Researcher: The target is the UspA domain-containing protein from Furfurilactobacillus siliginis.

Target sequence: MAAMSETRKQVLVAVDMSRHANVVVDFAIYVARKTGLGMLITYVINESAYHMDADDPNLSRVINSESDFAHRQLEEFAQRAQKRGVDDCDIQVLYGNPKEVLVHAASAAIIDHVIIGAHGKHSVSDTVIGSTTDFVVYRSSKTVTVVKS

Starting minibinder: MKEGQRVEVYEEDGRLNIELYDEDIVLMVASFIKGKLKKLVFLYPDVEVDYLEFIKEAKKAYKEYISR

Modeller: All structures and binding effects here are computed predictions, not measurements.

Researcher: The first trial is L37N+L40Q+Y51L. Binder L37 and L40 touch target T143, with L40 also on T145. Binder Y51 lies against target F27, Y30, V31 and T35, hydrogen-bonding to Y30, H113 and T145.

Modeller: It ranks far lower than the start, with no reliable placement. Polar replacements probably weaken the leucines' packing, while L51 lacks tyrosine's ring and hydroxyl.

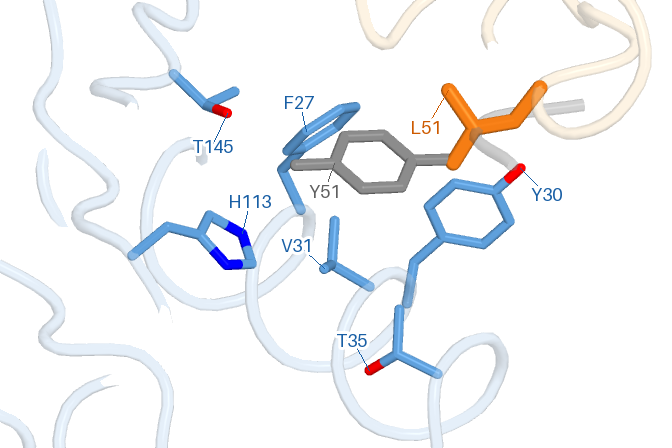
Y51L overlaid on the earlier pose near target F27, Y30 and H113, with the old side chain gray, the new orange and target residues blue. Throughout, dashed lines are the polar contacts of just the one model drawn; the text follows the consensus of the predictions, so the two can differ.

Researcher: What about V26Y+K39M+V41L? Binder V26 has no lasting target contact, K39 rests on target V137 and V146, and V41 grazes V146.

Modeller: This ranks far higher and becomes the working design. M39 keeps lysine's partners, L41 settles against target V146, and Y26 stays uninvolved. Uncharged methionine and longer leucine plausibly suit these valines, though neither mutation is isolated.

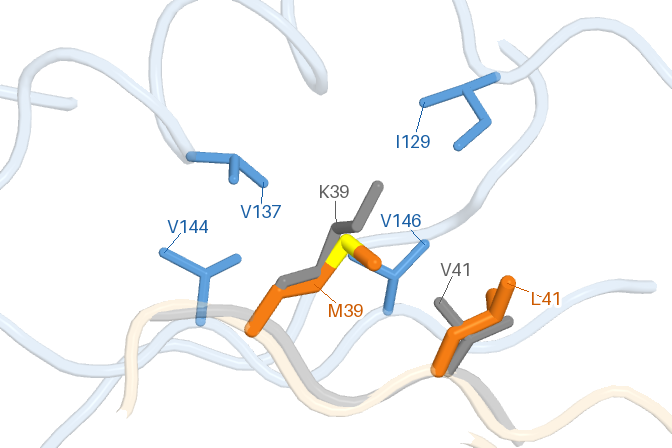
K39M and V41L beside target V137 and V146.

Researcher: And I33N+F42L? Binder I33 touches target Y138. F42 contacts target F27 and T145, pairing its backbone with V146 and K148.

Modeller: By the score, it is far inferior. N33 leaves Y138. L42 keeps the pairing and F27 but trades T145 for V147, while binder L40 and Y51 lose some packing. Reduced hydrophobic coverage is a likely cause.

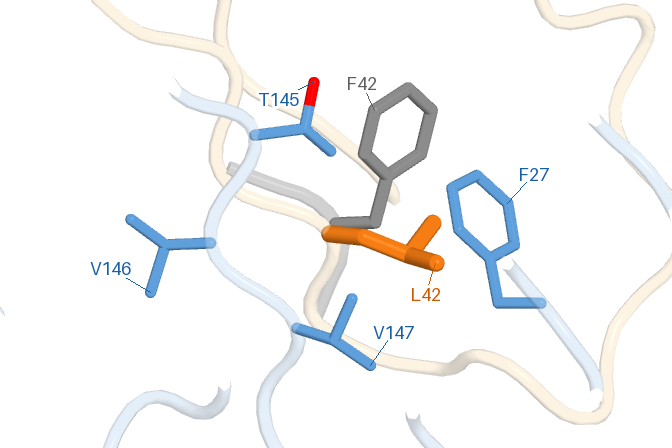
F42L with target F27, T145 and V147.

Researcher: Next is L37Y+M39F, where binder L37 meets target T143 and M39 meets V137 and V146.

Modeller: The variant ranks much lower and has no dependable pose. Rigid rings may fit poorly where slimmer, flexible side chains sat.

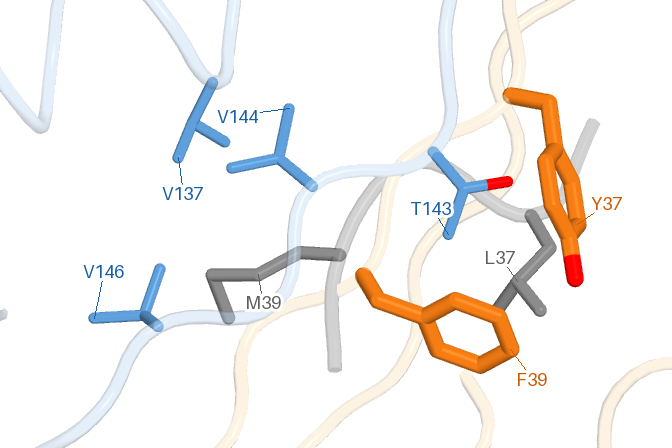
M39F and L37Y near target V137, T143 and V146.

Researcher: How does P45L+Y51L fare? Binder loop residue P45 touches target V23, V147 and K148, and Y51 occupies the site around target F27 and Y30.

Modeller: Far below the working design, without a convincing binding mode. Losing proline may loosen the loop, and leucine cannot supply tyrosine's side-chain hydrogen bonds.

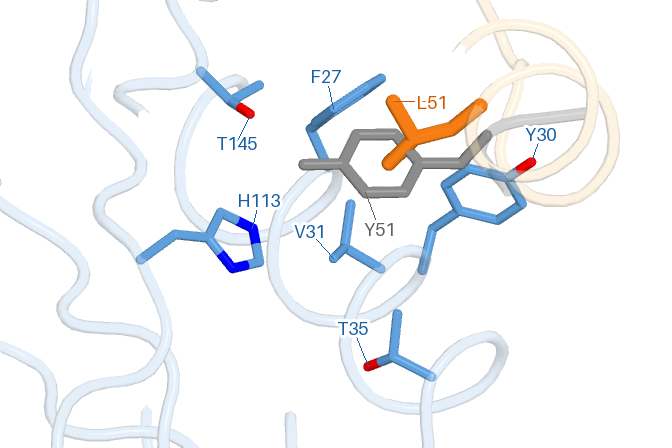
Y51L superimposed on the earlier pose beside target F27, Y30 and H113.

Researcher: Consider K38I+L40K+P45E. Binder K38 hydrogen-bonds to the backbone of target S140 and V144, L40 covers T143 and T145, and P45 sits by V23 and V147.

Modeller: It is greatly inferior by the score, and its placement is uncertain. Isoleucine has no amine to offer S140, and the other mutations probably put charges on surfaces better suited to hydrocarbon.

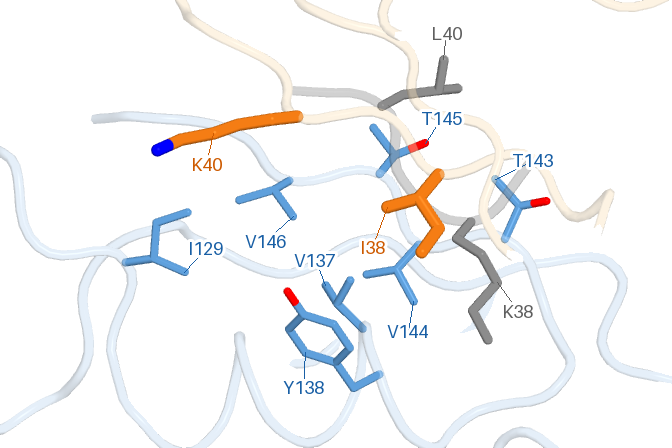
K38I and L40K overlaid on the earlier pose near target V137, T143 and T145.

Researcher: What of L40N+Y51E+L52M? Binder L40 lies on target T143 and T145, Y51 against F27 and Y30, and its helix neighbour L52 on T35.

Modeller: The ranking drops steeply, and no clear pose emerges. Asparagine and glutamate likely strip away hydrophobic packing. Methionine's own effect cannot be separated.

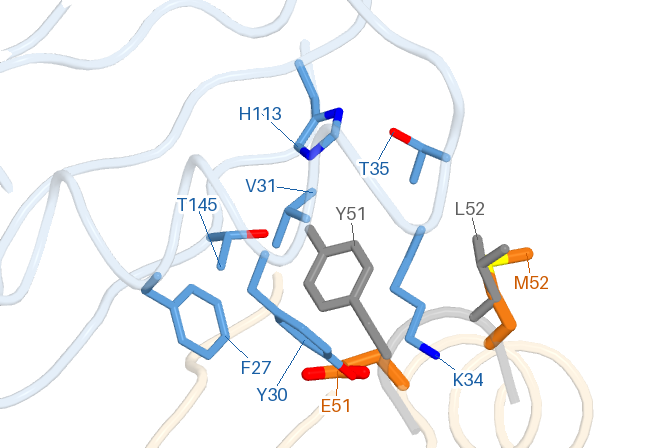
Y51E and L52M placed on the earlier pose beside target Y30, K34 and T35.

Researcher: Then L40H+F42E? Both binder residues pair with the target's strand and touch its T145, with F42 also reaching F27.

Modeller: This ranks far lower, with no trustworthy pose. Backbone pairing probably needs nonpolar side chains alongside it, and glutamate is a poor partner for a phenyl ring.

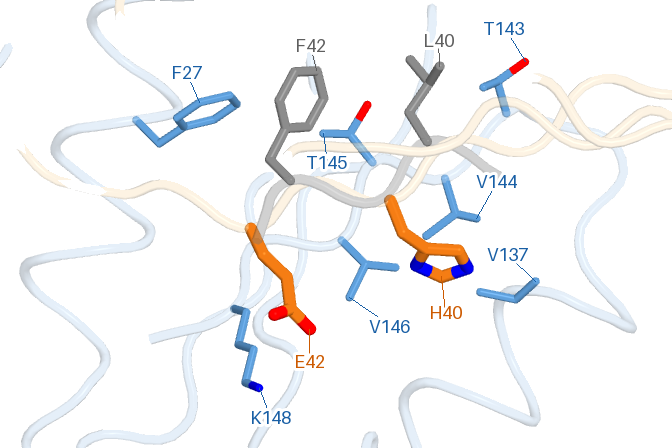
F42E and L40H overlaid on the earlier pose near target F27, T143 and T145.

Researcher: Take M39L+L40I+Y51F. Binder M39 touches target V137 and V146, L40 pairs with V144 and V146, and Y51 hydrogen-bonds to Y30, H113 and T145.

Modeller: Conservative as it looks, it ranks much lower. L39 takes over position 40's backbone bonds and I40 only brushes the target, suggesting the strand slips by a residue. F51 still touches target F27, V31 and T145 but loses tyrosine's hydrogen bonds.

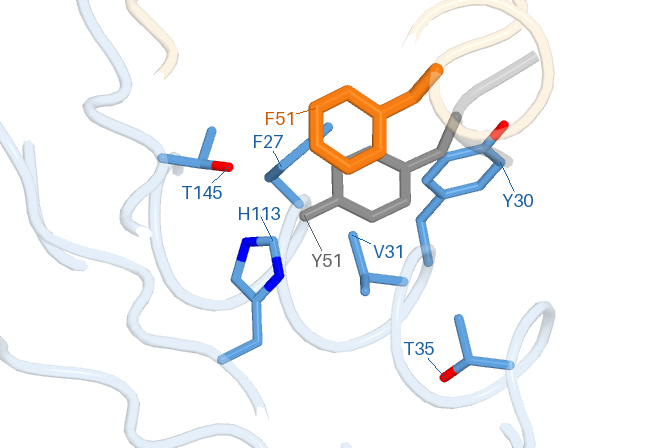
Y51F with target F27, H113 and T145.

Researcher: And L41F+L43K? Binder L41 rests on target V146, while L43 skims K148.

Modeller: It is plainly inferior by the score. F41 touches target V146 and K148, and K43 forms a salt bridge with D126. These added contacts do not explain the decline.

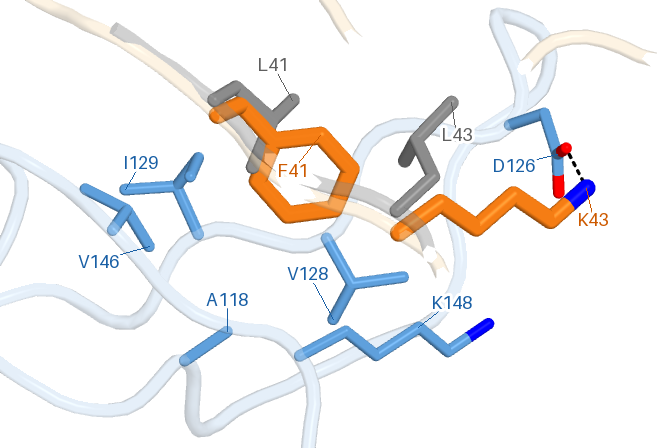
L41F and L43K near target D126, V146 and K148.

Researcher: What happens with L16I+Y26V? Neither binder residue has a persistent target contact.

Modeller: It ranks higher and is now the working design. Both positions still lack steady contacts, so the interface offers no explanation. Restoring V26 does suggest that the earlier gain came from K39M, V41L or both.

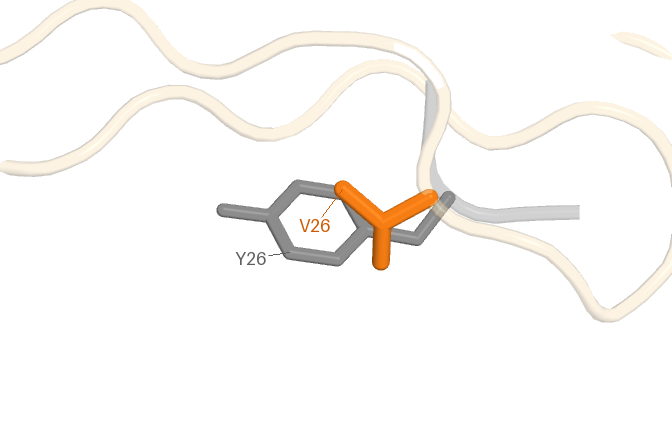
Y26V, with no target residue close enough to draw.

Researcher: Next comes L37I+F42M+L43Q. Binder L37 contacts target T143, F42 contacts F27 and T145, and L43 contacts K148.

Modeller: It ranks far lower and cannot be placed reliably. Methionine may not replace the flat ring against F27, though the other mutations could matter as much.

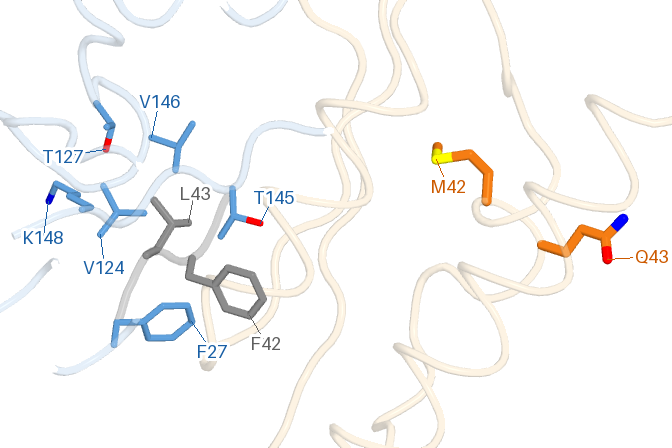
F42M and L43Q superimposed on the earlier pose near target F27, T145 and K148.

Researcher: How about K38V+L40I? Binder K38 hydrogen-bonds to the backbone of target V137 and S140, and L40 lies over T143 and T145.

Modeller: The score puts it far behind, with an unresolved pose. Valine cannot make lysine's side-chain bonds, and isoleucine branches nearer the backbone than leucine, which may spoil the fit.

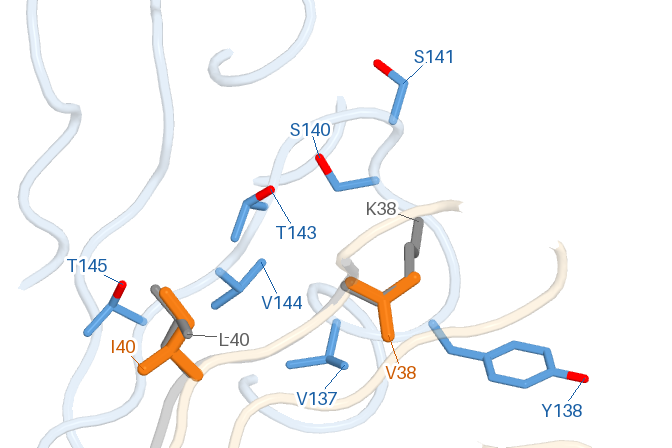
K38V and L40I beside target V137, S140 and T143.

Researcher: And L37F+M39Q, with binder L37 on target T143 and M39 on V137 and V146?

Modeller: That is much inferior by the score. Both replacements keep those partners, but binder L40 loses target T143 and T145, and Y51 loses F27. The bulkier ring or polar amide may disturb how the binder sits.

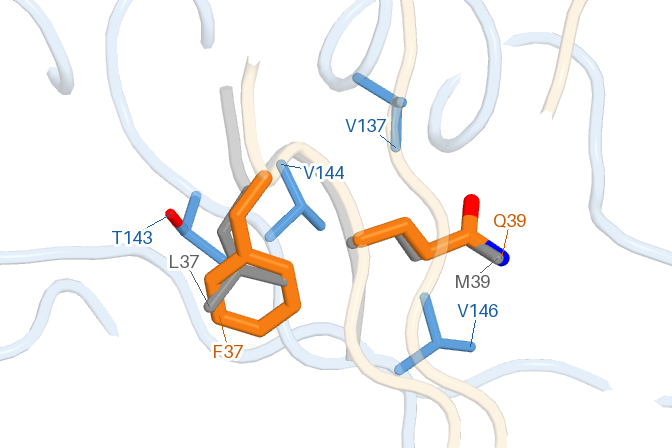
M39Q and L37F with target V137, T143 and V146.

Researcher: What about L41F+L43N+Y51K? Binder L41 touches target V146, L43 touches K148, and Y51 fills the site between F27, Y30 and H113.

Modeller: It ranks far lower, lacking a credible pose. Lysine would put a charge in a largely nonpolar site, a plausible contributor, although F41 also appeared in an earlier decline.

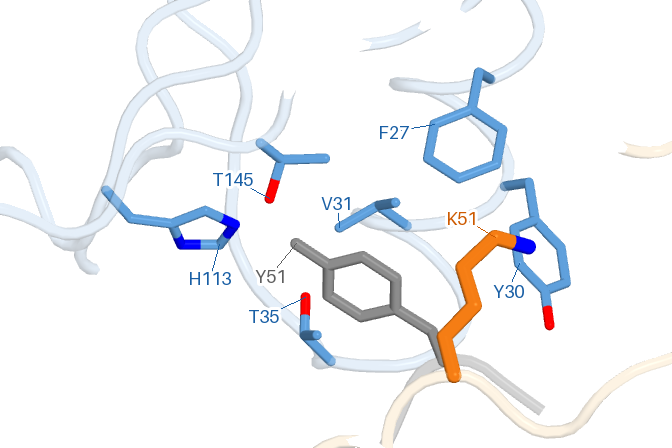
Y51K overlaid on the earlier pose near target F27, Y30 and H113.

Researcher: Now V7L+E19K+M28V. None of these binder residues touches the target steadily.

Modeller: This ranks higher and becomes the working design. The new residues make no steady contacts either. Elsewhere, binder K38 gains target Y138, M39 gains I129, and D50 forms a salt bridge with K34, while binder R15 loses one with D134. The mutations may subtly adjust the binder's fold.

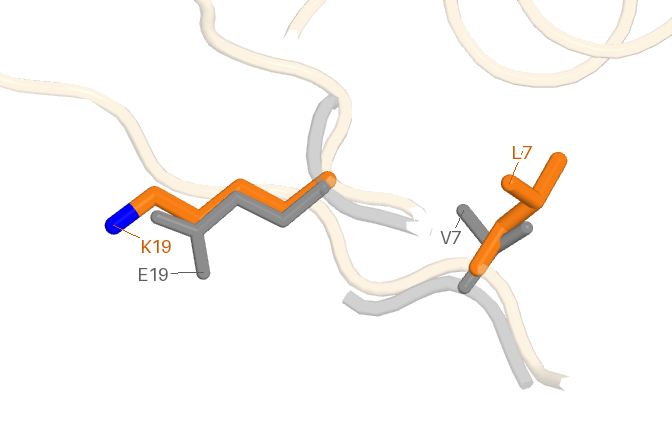
E19K and V7L, with no target residue near enough to show.

Researcher: Which design is best overall?

Modeller: That one, which ranks far above the start and has a confidently predicted interface. It carries V7L+L16I+E19K+M28V+K39M+V41L.

Final sequence: MKEGQRLEVYEEDGRINIKLYDEDIVLVVASFIKGKLKMLLFLYPDVEVDYLEFIKEAKKAYKEYISR

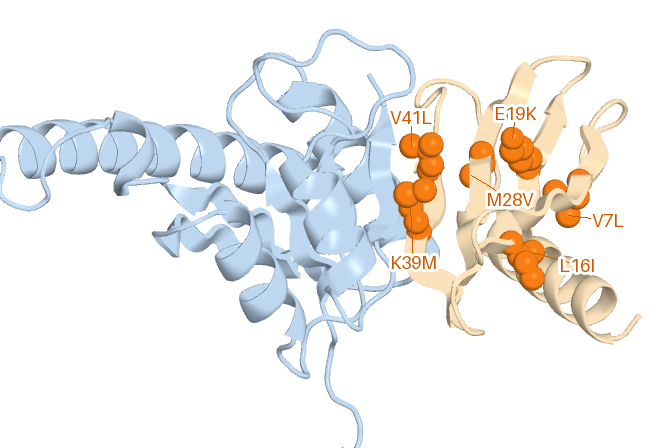
The final complex, with the target pale blue, the binder pale orange and side chains differing from the start as orange spheres.

Researcher: What does this target want from a binder?

Modeller: The predictions favor a strand whose residues 38, 40 and 42 pair with the backbone of target V144, V146 and K148. On one face, binder L40 and aromatic F42 cover target T143, T145 and F27. On the other, flexible, nonpolar M39 and L41 meet target V146, with M39 also reaching I129 and V137, while K38 bonds to the backbone of V137 and S140.

They also favor binder L37 on target T143, I33 on Y138, P45 by V23, and tyrosine at 51, with its ring against the target's helix and its hydroxyl available to H113 and T145.

The modelled results argue against polar or charged replacements at binder 40, 42 and 51, rings at 37, 39 and 41, and valine or isoleucine at 38 and 40. Because mutations always come in groups here, each individual preference remains an inference.